Client: The target is riboflavin kinase from Mycobacteriales: MNLLGYAAGEIVRGEGRGAPMGFPTANIAAEDESRIPEDGVYFGWFTLADGDPPRGSLHPGTWLPTLVSVGENPTFDGRKRTVEAYVIDFDADLYGANAITELTHLVRKQEQFNSIDELIVAMNGDKASARELMSRYPARPQQS

The starting minibinder is: SETERLLKELKEAYEKRFKELMKELEEAKKKGDEKRAKRLISIINFHLTSFLWKRQRILERAQ

Consultant: All structures and binding effects here are predictions from modelled interfaces, not measurements.

Client: Is N45E+W53Y+R57N expected to bind less well than the starting design?

Consultant: Yes, far weaker binding is predicted. Binder Trp53 lay against the target's strands, including Leu67 and Tyr86, while Arg57 hydrogen-bonded to target backbone and paired with Asp91. Neither replacement holds a steady contact, and Glu45 loses Asn45's bond to the target's Glu111 backbone. Any of these losses could matter.

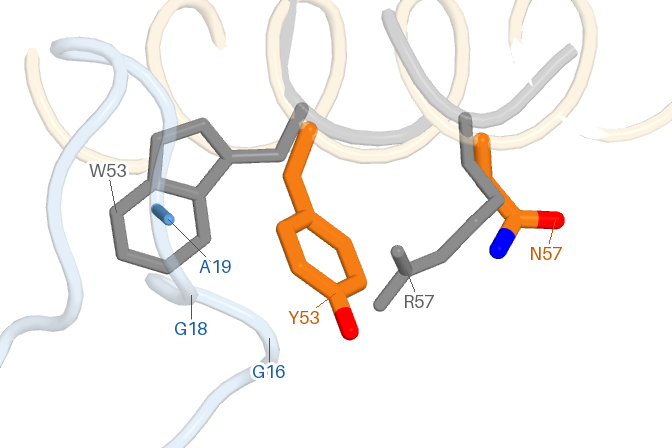
W53Y and R57N near target Gly16, Gly18 and Ala19, with the old binder overlaid on the new pose, old side chains gray, new ones orange and target residues blue. Only one of the repeated predictions is pictured each time, with dashes for its possible hydrogen bonds; the discussion ignores those that don't recur across predictions.

Client: What's the predicted effect of K38W+W53V+K54T?

Consultant: Negative, and heavily so. Binder Trp38 gains hydrogen bonds to target Asp39 and Gln110, but Thr54 gives up Lys54's salt bridge to target Glu84. The pose shifts, leaving Val53 against the target's loop around Arg17. Valine is probably too small to anchor the helix on the strands.

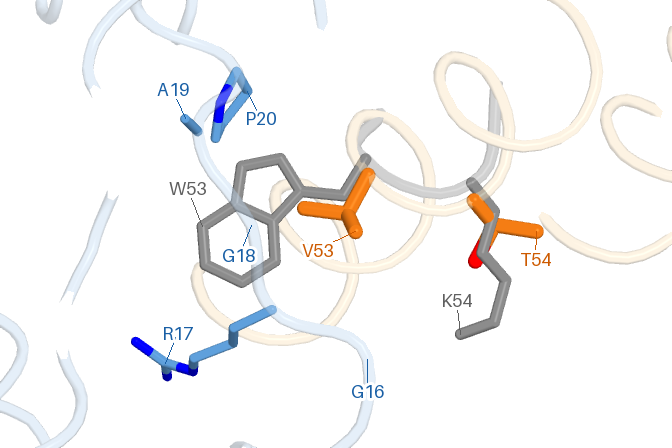
W53V and K54T by target Gly16 to Pro20, with the old binder overlaid on the new pose.

Client: Could L10I+E60R cost the binder some grip?

Consultant: Yes, the predicted grip loosens. Binder Leu10 rested on target Met21, which Ile10 no longer steadily touches. Arg60 trades Glu60's hydrogen bond with target Tyr86 for a salt bridge to Asp91. Binder Arg57 and Arg61 already pair with that aspartate, so more positive charge may add little.

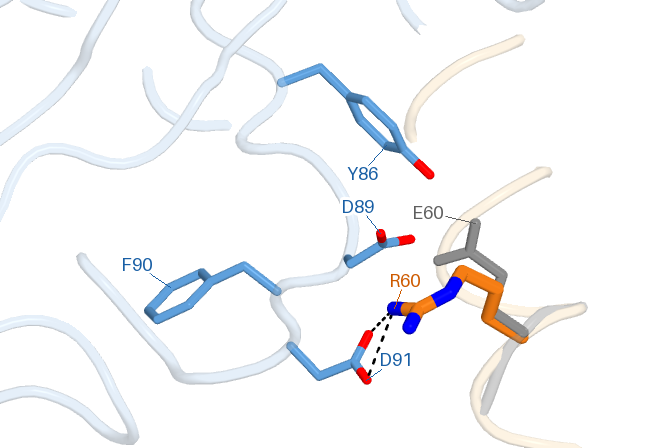
E60R beside target Tyr86, Asp89 and Asp91.

Client: Is weaker binding predicted for N45G+S50R?

Consultant: Yes, much weaker binding is expected. Binder Ser50 hydrogen-bonded to target Glu84, and Arg50 forms salt bridges with both that residue and target Glu15. Gly45, however, abandons Asn45's contacts with target Glu111 and Phe113. Glycine also tends to destabilize helices, which may outweigh the new charge pairs.

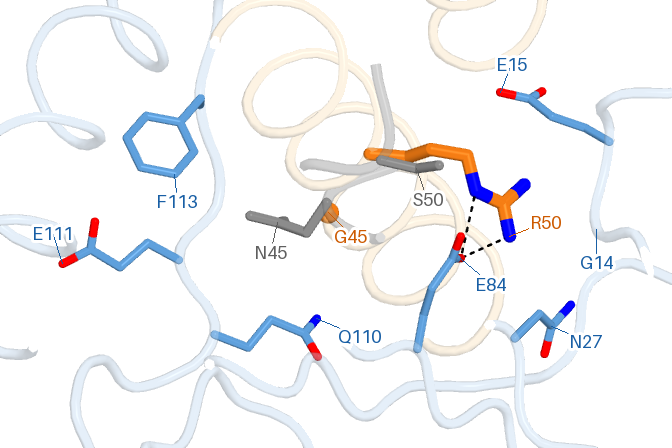
S50R and N45G with target Glu15, Glu84, Glu111 and Phe113.

Client: How is I41L+W53F predicted to affect binding?

Consultant: Positively, so this mutant becomes the parent. Binder Leu41 keeps isoleucine's contacts with target Gln110 and Gln112. Phe53 covers the same patch as tryptophan, including target Leu67, Tyr86 and Met123, and binder Lys11 gains a salt bridge to target Asp117. A compact, nonpolar ring may fit more comfortably, though the contacts don't single out either substitution.

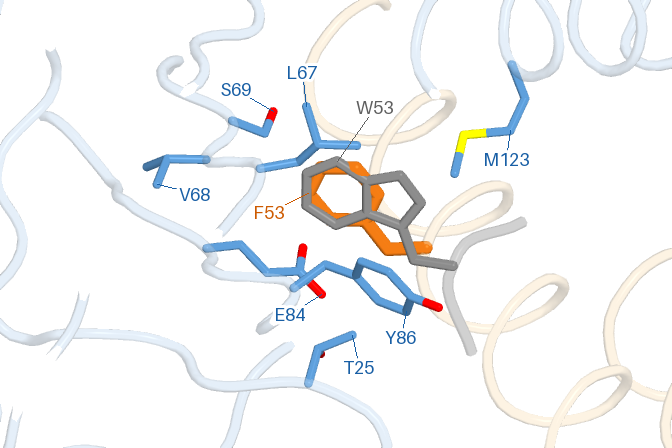
W53F among target Leu67, Ser69, Glu84, Tyr86 and Met123.

Client: Could K11R+L48I weaken the hold on the target?

Consultant: No, the modelled hold stays about as before, and the parent is kept. Binder Arg11 preserves lysine's salt bridge to target Asp117. Ile48 loses Leu48's contact with target Phe113 but retains Ile116 and Leu119. Both substitutions conserve the chemistry, which probably explains the tolerance.

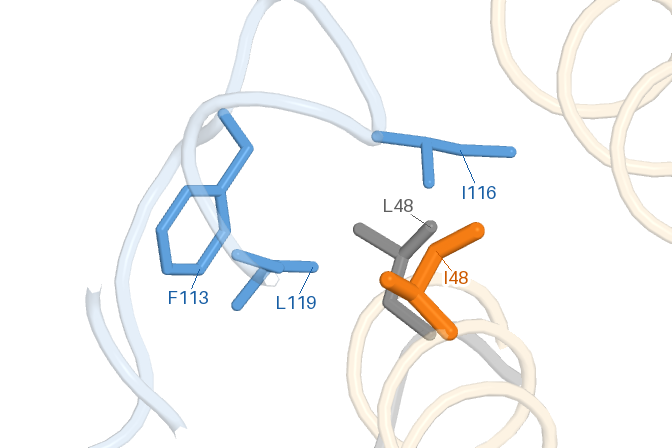
L48I against target Phe113, Ile116 and Leu119.

Client: Is A13I+T49N+E60D expected to bind less well than the parent?

Consultant: No, better binding is predicted, and all three carry forward. Binder Asn49 keeps threonine's hydrogen bond to target Arg108 while leaving Ser69, and Asp60 keeps glutamate's bond to target Tyr86. Like alanine, Ile13 has no steady partner here. Binder Phe46 adds target Val83, but such small differences don't really explain the gain.

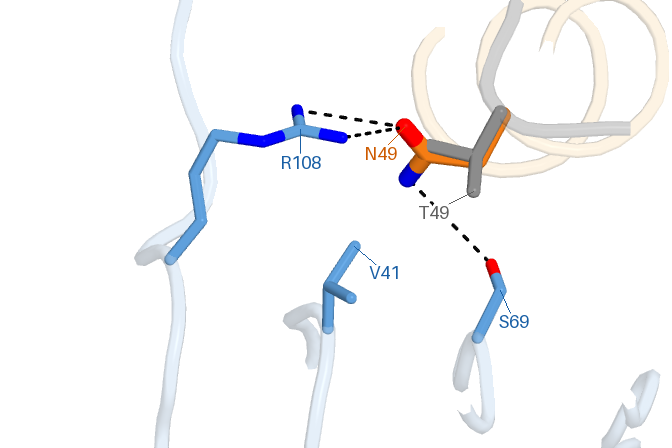
T49N near target Val41, Ser69 and Arg108.

Client: What's the prediction for N49V+Q56E?

Consultant: Negative. Binder Glu56 retains glutamine's packing and adds a salt bridge to target Lys127. Val49 touches target Val41 and Ser69 but cannot hydrogen-bond to Arg108. Threonine and asparagine both could, which suggests that this position prefers a polar group.

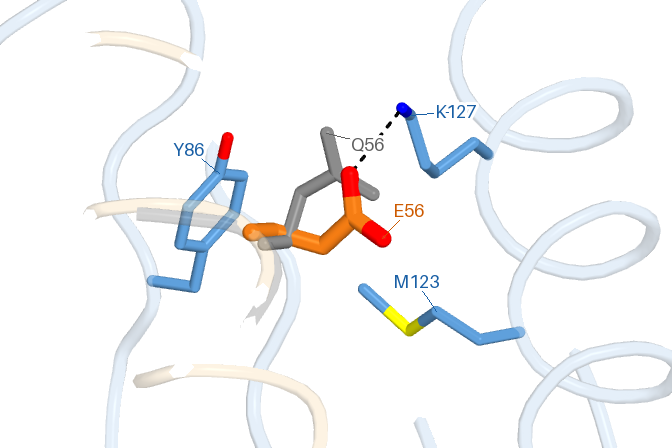
Q56E with target Tyr86, Met123 and Lys127.

Client: Could L10K+F46W cost the binder some of its grip?

Consultant: Yes, the predicted grip loosens sharply. Binder Lys10 replaces leucine's packing on target Met21 with a backbone hydrogen bond. Phe46 spread across the target's strands, whereas Trp46 hydrogen-bonds to Thr82 but leaves Ser69, Val70, Val83 and Glu84. The larger ring may sit poorly there.

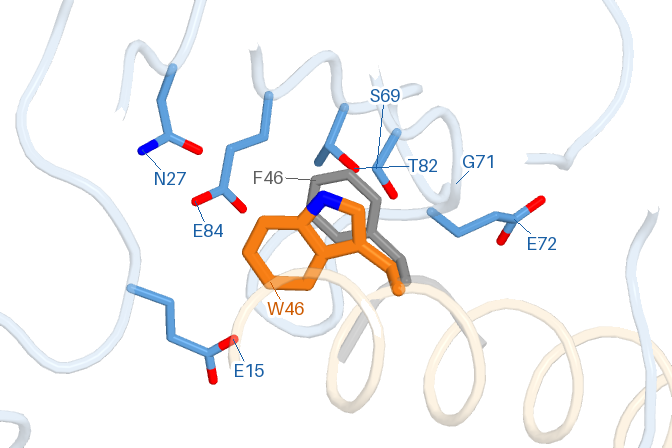
F46W near target Glu15, Ser69, Gly71 and Thr82.

Client: Would R17L+L52K+K54L be expected to bind less well?

Consultant: Yes, far weaker binding is predicted, with no reliable pose to read new contacts from. In the parent, binder Arg17 has no steady partner, Leu52 meets target Leu119 and Met123, and Lys54 pairs with target Glu84. Putting charge on a greasy patch while removing a salt bridge is a plausible cause.

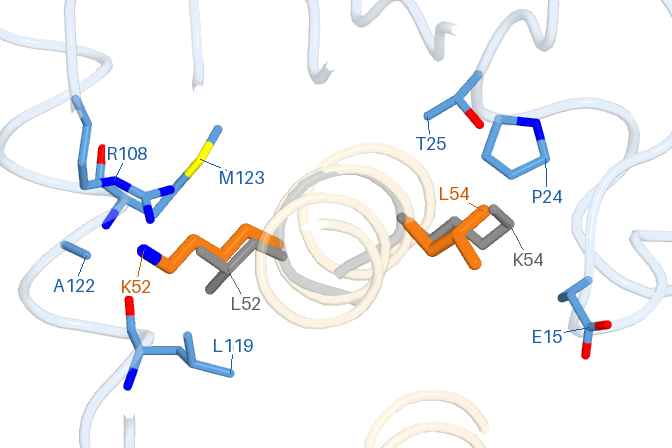
L52K and K54L near target Pro24, Leu119 and Met123, with the mutant overlaid on the parent's pose.

Client: What is R39K+F46W+R61W predicted to do to binding?

Consultant: Harm it, badly. Binder Lys39 loses arginine's salt bridge and only grazes target Glu72. Trp61 lies on target Met21 and Phe23, giving up Arg61's bonds to Asp91 and the Met21 backbone. Trp46 again bonds to target Thr82 and this time keeps much of phenylalanine's footprint, so the lost salt bridges may share the blame.

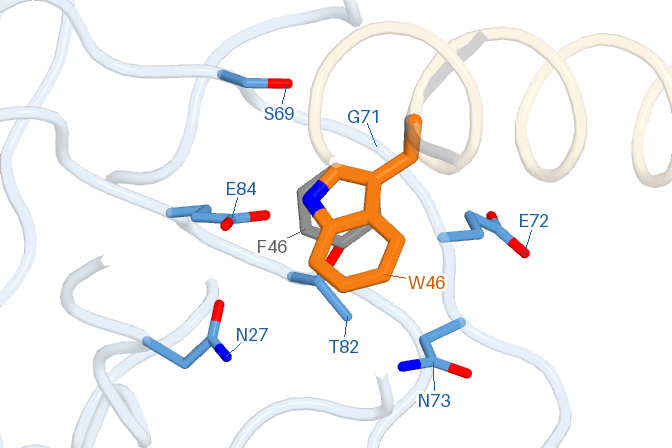
F46W among target Ser69, Gly71, Thr82 and Glu84.

Client: Could F18W+L52A loosen the grip?

Consultant: No, the predicted grip tightens, making this the new parent. Binder Trp18 keeps phenylalanine's contacts with target Ser115 and Ile116, though not Asn114. Ala52 still reaches target Leu119 and Met123, and binder Phe51 now meets Leu119 too. Less bulk at 52 may let the helix settle, enough to offset the loss of binder Lys11's salt bridge, but neither substitution appears alone.

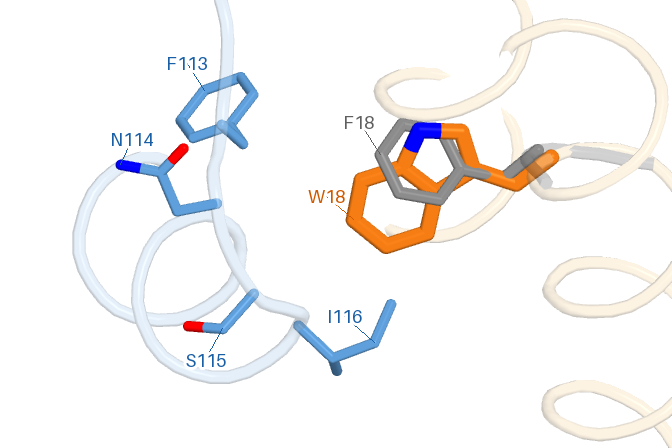
F18W beside target Asn114, Ser115 and Ile116.

Client: Is weaker binding predicted for E15N+R39L+F53V?

Consultant: Yes, much weaker binding is expected. Binder Asn15 only brushes target Ile116, where glutamate packed, and Leu39 touches target Glu72 without arginine's salt bridge. Of Phe53's broad patch on the target, Val53 retains just Tyr86. Valine again seems too small for this site.

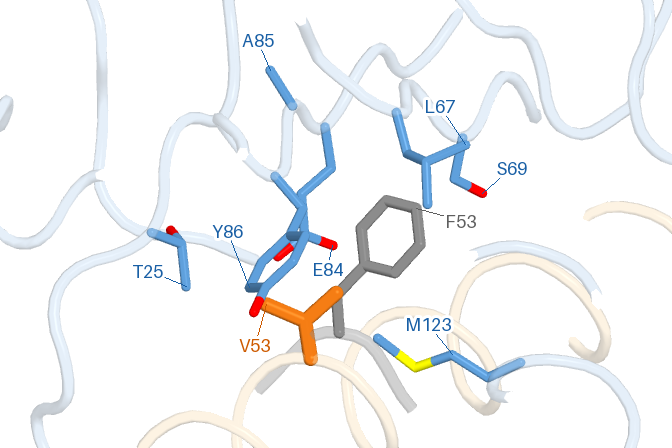
F53V with target Leu67, Glu84, Tyr86 and Met123.

Client: What's the computed effect of F46N+H47F?

Consultant: Negative. Binder Asn46 exchanges most of phenylalanine's packing for hydrogen bonds to target Ser69 and Thr82. Phe47 still touches target Glu15 but cannot hydrogen-bond to it as His47 did. The new bonds apparently don't repay those combined losses.

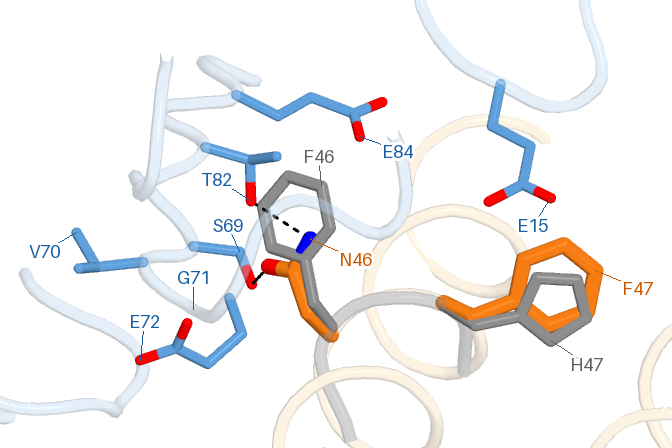
F46N and H47F near target Glu15, Ser69, Gly71 and Thr82.

Client: Could L41I+I58Y cost the binder some hold?

Consultant: No, the predicted hold is about the same, so the parent stays. Binder Leu41 packed on target Gln112, which Ile41 only skims. Tyr58 keeps isoleucine's contact with target Met21 and adds Pro24, while binder Leu10 slips off Met21. These gains and losses may cancel.

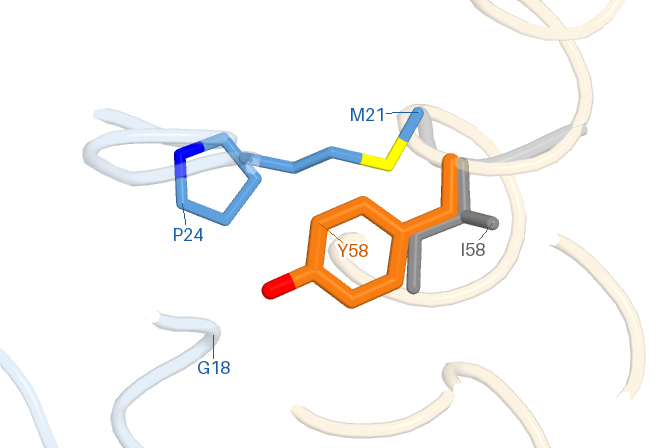
I58Y by target Gly18, Met21 and Pro24.

Client: Would E15T+F51V+R61K be expected to bind less well than the parent?

Consultant: Yes, weaker binding is predicted. Binder Glu15 and Phe51 both packed on target Ile116, with Phe51 also covering Leu119, and their shorter replacements make no steady contact. Lys61 stays positive yet loses arginine's bonds to target Asp91 and the Met21 backbone, suggesting that charge alone is insufficient there.

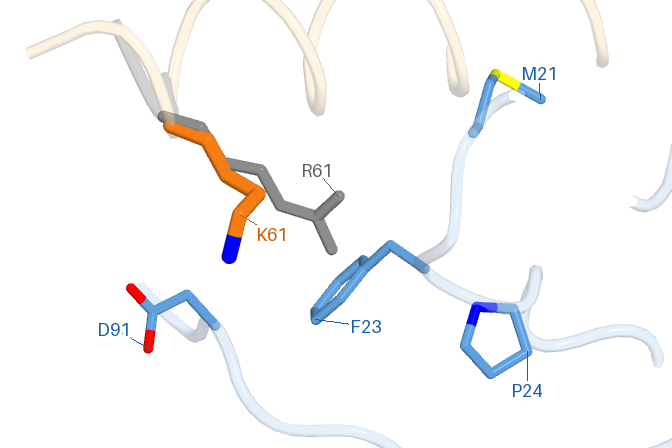
R61K near target Met21, Phe23 and Asp91.

Client: And the predicted effect of L6M+F46K?

Consultant: Neutral, so neither is adopted. Binder Met6 touches target Met21 where leucine touched Pro20. Lys46 surrenders most of phenylalanine's strand contacts, but packs on target Pro74 and Thr82 and forms a salt bridge with target Glu15. That pairing may compensate, so an aromatic ring is apparently not essential here.

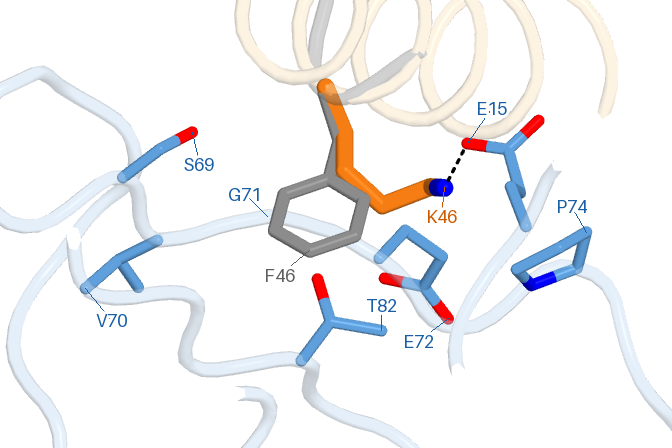
F46K with target Glu15, Pro74 and Thr82.

Client: Which design comes out best overall?

Consultant: The one combining I41L+W53F, A13I+T49N+E60D and F18W+L52A. It has a confidently modelled interface and is predicted to bind far better than the start.

Its sequence is: SETERLLKELKEIYEKRWKELMKELEEAKKKGDEKRAKRLLSIINFHLNSFAFKRQRILDRAQ

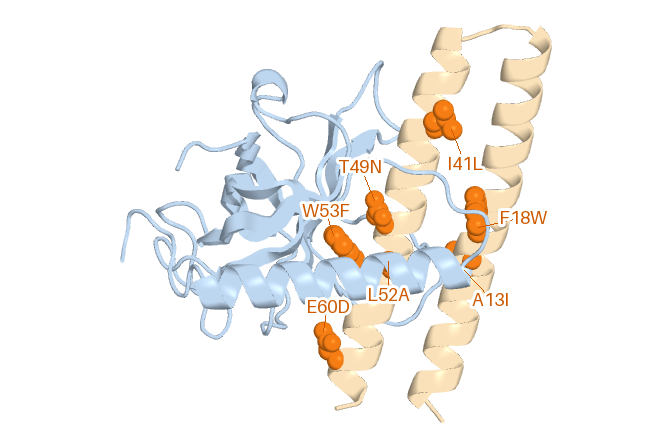
The final complex, with the target pale blue, the binder pale orange and side chains that differ from the start as orange spheres.

Client: What does this target want from a binder?

Consultant: The predictions favor a helix laid along the target's strands, here the binder's second, though substitutions came in groups and individual roles are inferred. At binder position 53, they favor phenylalanine against target Leu67, Tyr86 and Met123. At 46, phenylalanine suits the surface around target Ser69 and Thr82, with lysine a possible alternative. Binder Trp18, Leu48, Phe51 and a small Ala52 supply nonpolar packing around target Ile116, Leu119 and Met123, while Leu10 and Ile58 cover target Met21.

Around this core, they favor matched polar groups: binder Arg39 with target Glu72, Lys54 with Glu84, and both Arg57 and Arg61 with Asp91 and nearby backbone. Hydrogen bonds link binder Asn45 to the target's Glu111 backbone, His47 to Glu15, Asn49 to Arg108 and Asp60 to Tyr86.

They disfavor mutants with valine at binder position 53, tryptophan at 46, lysine at 52 or glycine at 45, and those that give up the salt bridges at 39, 54, 57 or 61. New charge pairs elsewhere generally fail to repay the loss of established contacts.